# Fitting a nanobody to CoA pyrophosphatase

This site on CoA pyrophosphatase poses a mixed chemical problem. Aromatic side chains that favor burial lie among charged residues and loops whose backbones need hydrogen-bond partners. A binder must cover the greasy surface without stranding the polar groups.

Target sequence: MSLGSLKARLIERLHSPESWRPDADAERSDFDLNPGLTPDGKPLKPAAVLVPVIAHADGATVLLTRRADTLTSHSGQIAFPGGRHEAGETAVQTALREANEEVGLDPAAVEVLGIMPAYRTGTGFLITPVIGWIAAAPELTAQDGEVADIFEVPWDFLMNVANHQRGHMDPPEGPRRWFWAMPFENRYIWGVTAGMIRALHDRLYEDVPDPEAAAAEDAA

Starting nanobody sequence: QWQLVESGGGLVQAGGSLRLSCTASGFTFSSYIMGWYRQTAGNEREWVAWINHHGITNYADSVKGRFTISRDNAKNTVYLQMNSLKPEDTAVYYCAAIYLDVDTESRKIYWGQGTPVTVSS

Folding the sequences together gives this model.
Amino acid sequence: MSLGSLKARLIERLHSPESWRPDADAERSDFDLNPGLTPDGKPLKPAAVLVPVIAHADGATVLLTRRADTLTSHSGQIAFPGGRHEAGETAVQTALREANEEVGLDPAAVEVLGIMPAYRTGTGFLITPVIGWIAAAPELTAQDGEVADIFEVPWDFLMNVANHQRGHMDPPEGPRRWFWAMPFENRYIWGVTAGMIRALHDRLYEDVPDPEAAAAEDAA
Amino acid sequence: QWQLVESGGGLVQAGGSLRLSCTASGFTFSSYIMGWYRQTAGNEREWVAWINHHGITNYADSVKGRFTISRDNAKNTVYLQMNSLKPEDTAVYYCAAIYLDVDTESRKIYWGQGTPVTVSS
């Protein structure tokens, strides 16, 4: 798929940034793979992430970070740049501000194509993914103490459902927890980040047959 | 309470083979991603291989085709079969148990003591 066709599909399938509301219901969540779990009734904490799509001549990539190992939560996690809203911010404003702070991405280099419906985490967040288009490889700087690494993953890898695994872990107390996982080289993309990528895939490609999945079903 | 204990390191000539083992106790081994890392003096620990609880594996480019990671859940043991060894493979090799903490959205790595491997030319 050409870069122009990809950009057009993103614009067509995403919601307008102006449709954003801080109290929107989540469409997808960490509970999608855990139907036996009941979310608690506590108020959700609104947040936004930037999904930075970099339009390299030889193929689009998605920019991701690895969080510093010294953090008290999200330690070592692979995540989109993002965070909680500051007073009066829209989701777009939050996503661009956090990306600038965490990876030095110039907001002027980002064309916002649209937003995804909110994603509910098991940790009490309501996250709005904001999809940004970046026409040229940007200059980036990881924020000391917050971001351990900045890297890119091919779009075609993330959008290939053959790379989407169902993972699990057995916590010391409570039932088995299931999540999406997308291992790429030494990068184990999982949990919330993988869930948002899967939600984005489904929104963009839900009407297009997956040749790998069709072949797997025929072989079973 | 829980432990990871590596064994099988030593001195081997280039082109030779070595099998590392790591035995775990005190946790539900079958639920963890198991891995091998290595470290040379003055450098950061380098990822070598992972194996998840379903047996899906991934390897660093520098070892693909030469190293094989496997696990035996009945013995709570992960292995690294290292073939066609090169002097560049000389390092202290660490077993890792990777805990995905869904309650904090964190990845925690529990380390063994390390087992030295020396590949002589």

Every structure and binding outcome here is computed, not measured. Each round makes substitutions in the best design so far and is judged against it. CDR1, CDR2 and CDR3 are the nanobody's binding loops.

## Round 1: S31G, D101N, S106T

Is this variant worse at binding than the starting design?

Prediction: Yes, worse. In CDR1, Gly31 loses serine's hydrogen bond to target Asp170. In CDR3, Thr106 still rests against target Ser75 but drops the bonds to the His74 and Ser75 backbone, while binder position 101 remains peripheral. Either loss could explain the decline.

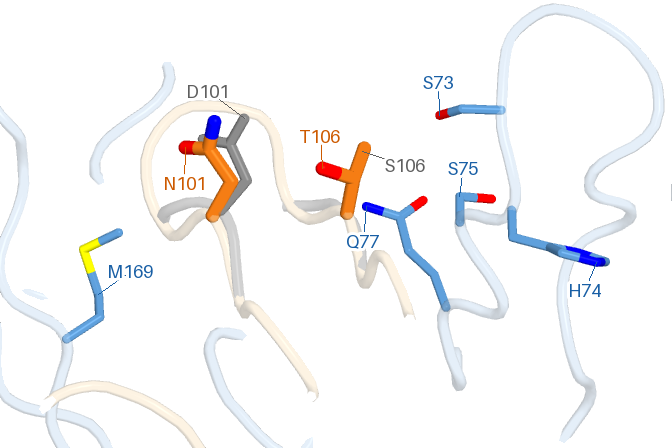
S106T and D101N, with old side chains gray and new ones orange, near target His74, Ser75 and Met169 in blue. Throughout, dashed lines are the polar contacts of just the one model drawn; the text counts only contacts that most of the models share.

## Round 2: E105N, S106M

How do these CDR3 substitutions affect recognition?

Prediction: Recognition suffers. Asn105 keeps glutamate's contacts with target Val192 but loses His74 and Gln77. Met106 only grazes the target, and neighboring binder residues lose backbone bonds to target His74 and Ser75. Together, the substitutions seem to loosen the pairing between the two loops.

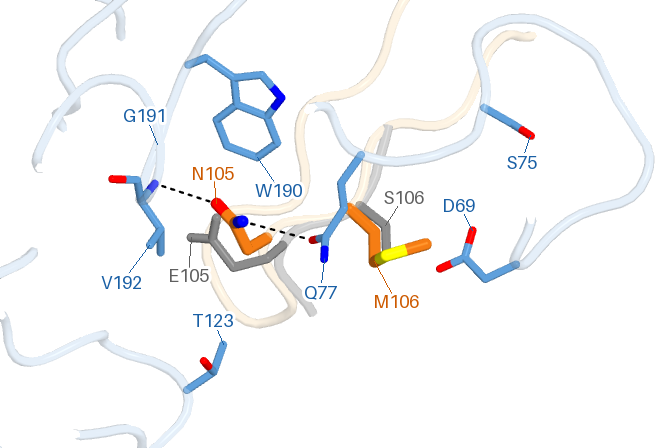
E105N and S106M near target Ser75, Gln77, Trp190 and Val192.

## Round 3: H53N, L100W, E105Q

Does this combination improve recognition?

Prediction: No, it worsens greatly, and the binder cannot be placed reliably. Previously, His53 bonds to target His168, and Leu100 nestles against target Phe179, Tyr188 and Trp190. Tryptophan may be too bulky for that aromatic patch, but no substitution is tested alone.

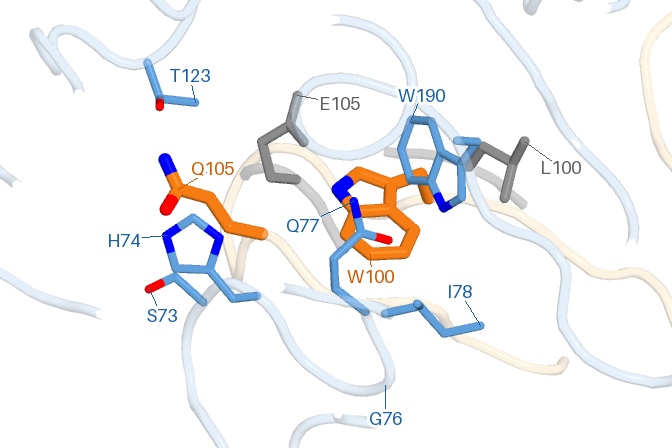
E105Q and L100W, laid onto the earlier design's pose, near target His74, Gln77 and Trp190.

## Round 4: S106Y

Tighter or looser binding after S106Y?

Prediction: Far looser, with no dependable bound structure. Ser106 lies close enough to hydrogen-bond with the backbone of target His74 and Ser75. Tyrosine also has a hydroxyl, but carries it beyond a large ring, which probably cannot reproduce that close fit.

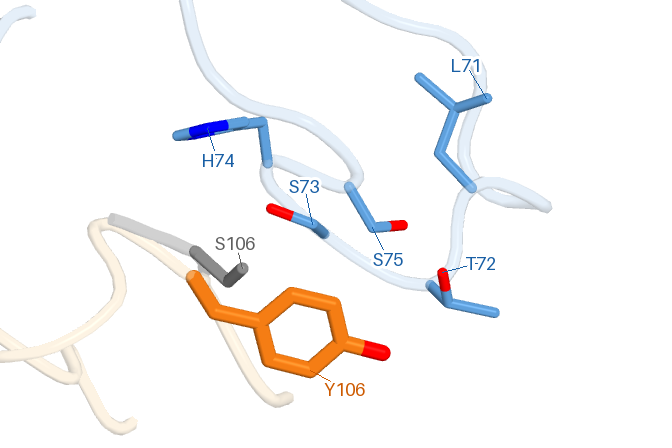
S106Y beside target Ser73, His74 and Ser75.

## Round 5: I33L, T104L

Would this pair hurt how the binder sticks?

Prediction: Yes, it is expected to hurt. In CDR1, Leu33 meets target Tyr188 as isoleucine does. In CDR3, Leu104 loses the backbone bond to target His74, and binder Ser106 loses its bonds too. New packing by binder Arg107 and Lys108 apparently fails to compensate.

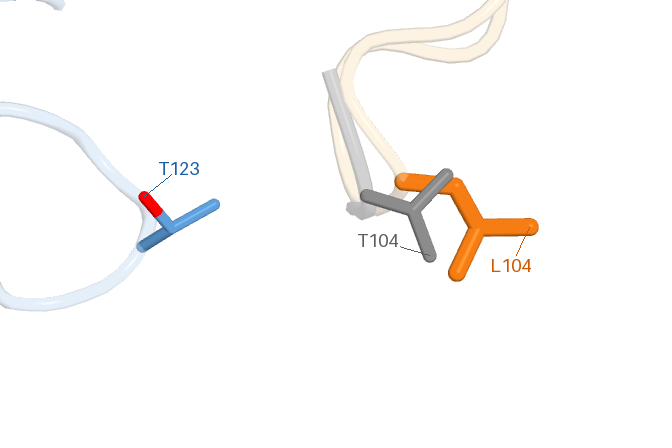
T104L with target Thr123.

## Round 6: H54F

Is the H54F variant worse at binding than the best design so far?

Prediction: No, they are comparable. In CDR2, His54 only brushes the target, whereas phenylalanine lies against target Arg166 and Trp178. However, CDR3 loses contacts with target His74, possibly cancelling the gain. The starting design stays.

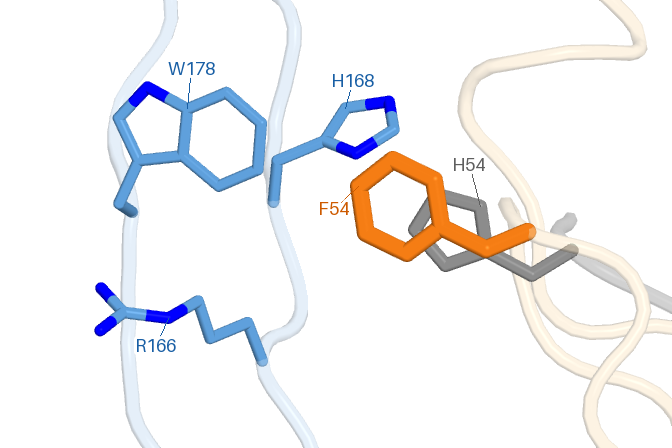
H54F near target Arg166, His168 and Trp178.

## Round 7: H53I, S106H

What do these substitutions do to recognition?

Prediction: Recognition suffers badly, and the bound arrangement is uncertain. Ile53 has no polar side chain to offer target His168, and His106 puts a ring where serine fits against the target backbone. Crowding would agree with round 4, though either substitution may contribute.

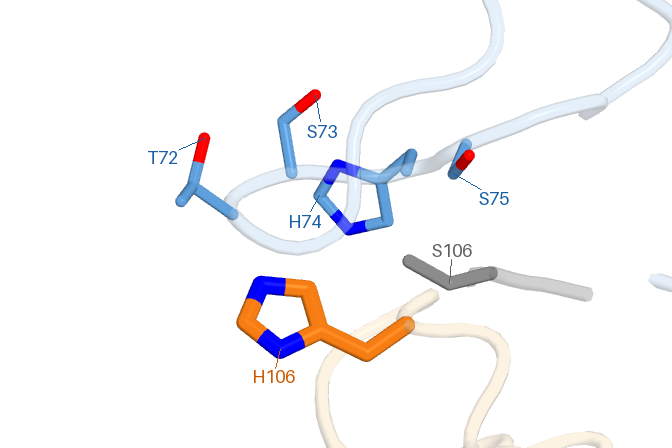
S106H beside target Thr72, Ser73, His74 and Ser75.

## Round 8: S31T, L100K, D101N

Does this trio confer improved recognition?

Prediction: No, recognition worsens sharply, leaving no trustworthy placement. Lys100 brings a charge to where leucine covers target Phe179, Tyr188 and Trp190. Stripping water from that charge is a plausible cost, although the accompanying substitutions prevent firm attribution.

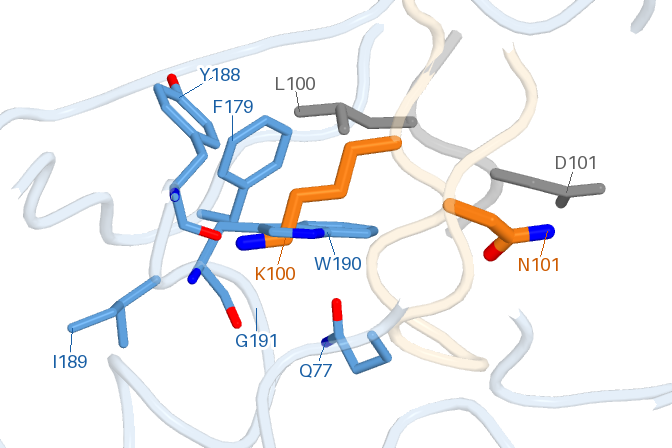
L100K and D101N, laid onto the earlier design's pose, near target Phe179, Tyr188 and Trp190.

## Round 9: I33V

Is binding tighter or looser after I33V?

Prediction: Far tighter, and I33V is carried forward. Valine, one carbon smaller, still contacts target Tyr188. A few contacts elsewhere disappear, including binder His53's hydrogen bond to target His168, so the contacts do not explain the gain. Perhaps valine lets the surfaces settle together better than isoleucine or leucine does.

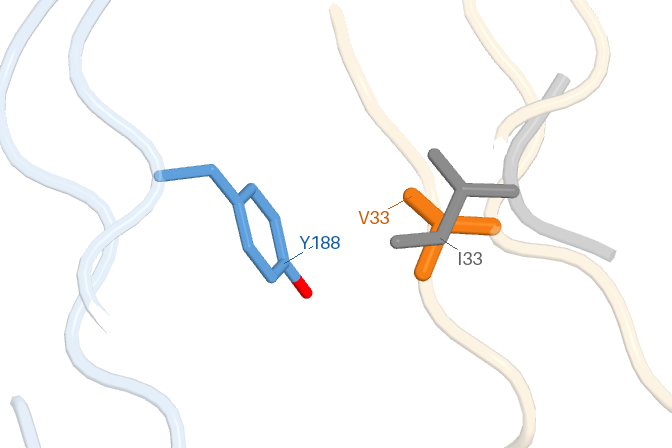
I33V beside target Tyr188.

## Round 10: N58T, E105G, S106G

Would these substitutions weaken the binder's hold?

Prediction: Yes, severely. In the best design so far, CDR2's Asn58 now bonds to target Gln165, and Glu105 to target His74 and Thr123. Thr58 makes no stable contact, Gly105 offers only a backbone bond to target Gln77, and Gly106 hardly reaches the surface. Adjacent glycines may also make CDR3 too flexible.

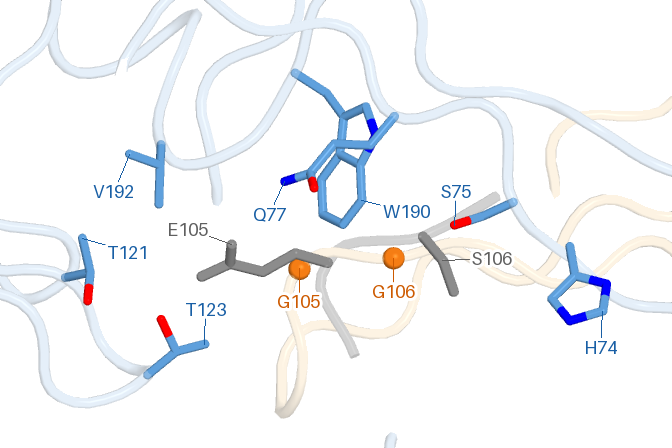
E105G and S106G near target His74, Ser75, Gln77 and Thr123.

## Round 11: S30T, S31D

How does recognition respond to this CDR1 pair?

Prediction: Recognition improves, and both substitutions are kept. Thr30, like serine, only skims target His168. Asp31 stays against target Asp170 but exchanges a hydrogen bond for a close approach of negative charges, and binder Asp61 nears target Glu185. Like charges normally repel, so these contacts leave the improvement unexplained.

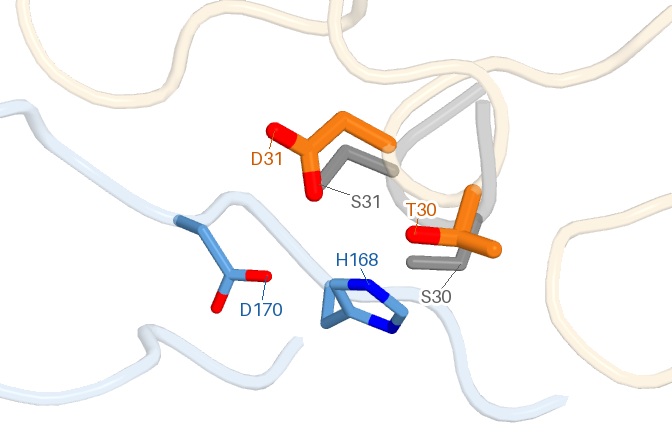
S31D and S30T near target His168 and Asp170.

## Round 12: V102M

Does the V102M variant bind less well than the best design so far?

Prediction: No, about equally well. Both side chains lie against target Met169, Arg177 and Phe179, suggesting that this CDR3 position has room for a longer hydrophobic group but gains nothing from it. Val102 stays.

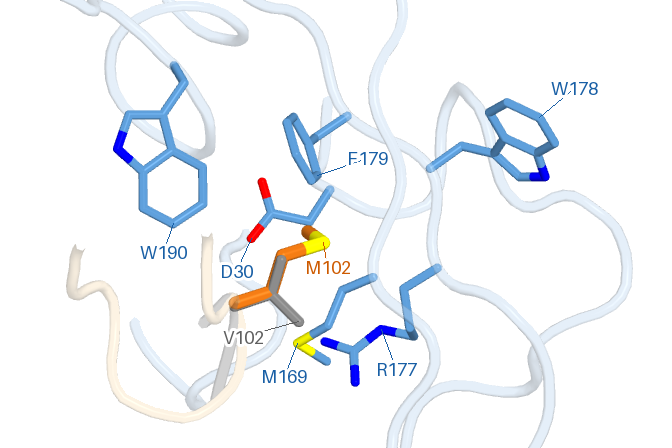
V102M near target Met169, Arg177 and Phe179.

## Round 13: I56P, E105Q, R107Q

Do these substitutions improve recognition?

Prediction: Yes, and all three are carried forward. In CDR2, Pro56 preserves the contact with target Gln165. Gln105 leaves target His74 and Thr123 to hydrogen-bond with Gln77 and the Val192 backbone, while Gln107 settles against target Ser75. Binder Thr30 and Asn52 also gain hydrogen bonds.

The glutamines remove like-charge pairings of binder Glu105 with target Asp30 and binder Arg107 with target Arg66. That relief may help, but the credit belongs to the set. E105Q also appears in round 3, hinting that its companions cause the trouble there.

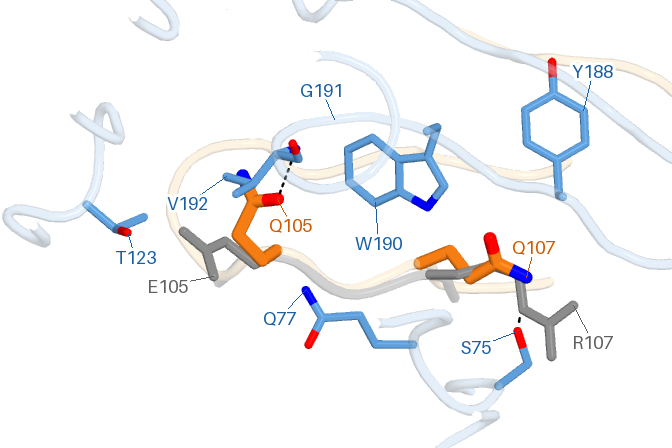
E105Q and R107Q near target Ser75, Gln77, Thr123 and Val192.

## Round 14: D31L, P56L, Q105I

Tighter or looser binding with this combination?

Prediction: Much looser, with no credible bound model. Leucines replace the residues facing target Asp170 and Gln165, and Ile105 removes an amide from beside target Gln77 and Val192. Greasy side chains may suit these polar groups poorly, though their separate effects are unknown.

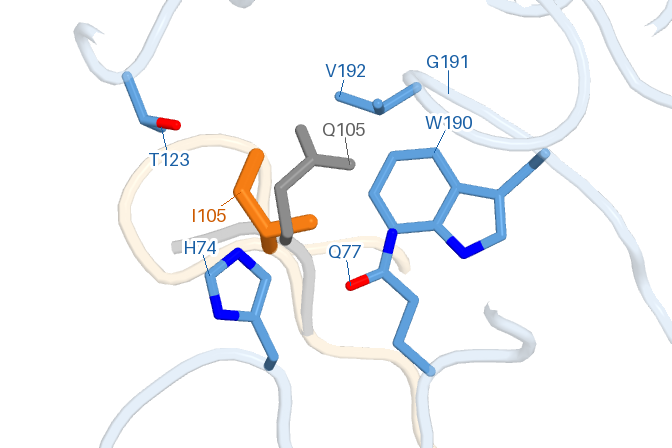
Q105I near target His74, Gln77 and Val192.

## Round 15: L100G, V102T

Would this CDR3 pair hurt binding?

Prediction: Yes, binding weakens. Gly100 gives up leucine's packing against target Phe179, Tyr188 and Trp190, whereas Thr102 keeps valine's partners. Binder Ile98 picks up target Tyr188, perhaps softening the loss. Uncovering the aromatic patch is a likely cause, but threonine's polarity could also matter.

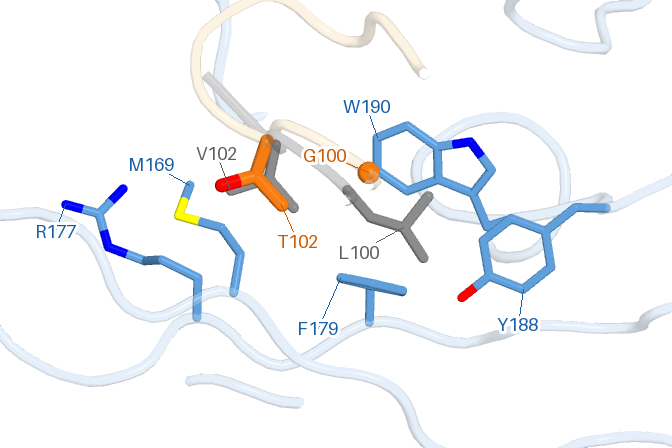
V102T and L100G near target Met169, Phe179, Tyr188 and Trp190.

## Round 16: D31H

Is the D31H variant a poorer binder than the best design so far?

Prediction: Yes, poorer, so Asp31 stays. His31 still touches target Asp170 without the like-charge pairing, and binder His54 and Ile109 gain contacts. These changes look favorable and do not account for the decline.

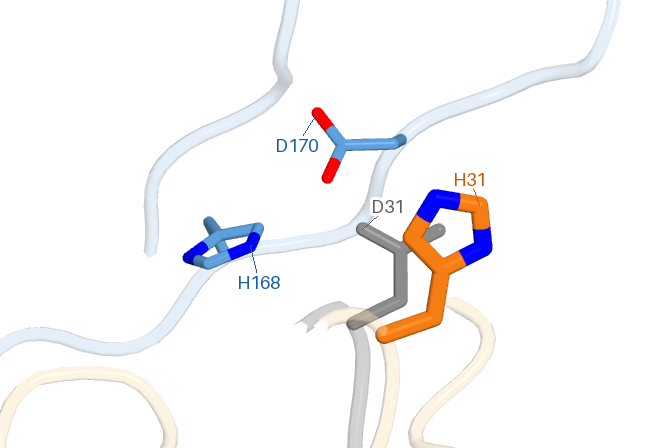
D31H near target His168 and Asp170.

## The resulting design

The best design overall comes from round 13 and carries S30T, S31D, I33V, I56P, E105Q and R107Q. It is predicted to bind far better than the start, with a confidently modelled interface.

Final sequence: QWQLVESGGGLVQAGGSLRLSCTASGFTFTDYVMGWYRQTAGNEREWVAWINHHGPTNYADSVKGRFTISRDNAKNTVYLQMNSLKPEDTAVYYCAAIYLDVDTQSQKIYWGQGTPVTVSS

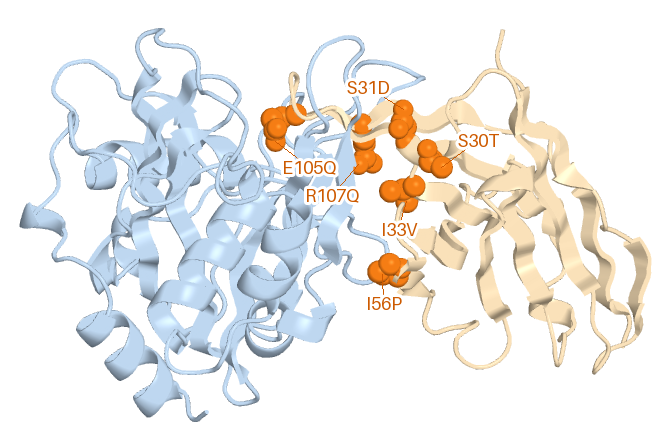
The final complex, with the target pale blue, the binder pale orange and the substituted side chains as orange spheres.

## What this target wants from a binder

The predictions favor moderately sized hydrophobic side chains over the target's Phe179, Tyr188 and Trp190. Binder Leu100 covers this patch, position 102 accepts valine or methionine, and Val33 gives the clearest gain from a single substitution. Binder Trp47 and Trp50 pack alongside, and Asp103 forms a salt bridge with target Arg177, although these three are never varied.

Around that core, the favored designs are mostly polar. Binder Asn52, His53 and Asn58 hydrogen-bond along the target strand from Gln165 to His168. Neutral Gln105 and Gln107 are favored together with Pro56, as is Thr30 together with Asp31. The preference for Asp31 over histidine warns against removing every apparent charge conflict.

The predictions also favor keeping the binder's small, polar Ser106: every variant replacing it fares worse, though only tyrosine is tested alone. On the weaker evidence of combined substitutions, they argue against tryptophan, lysine or glycine at binder position 100, against replacing His53, and against making the polar rim greasy.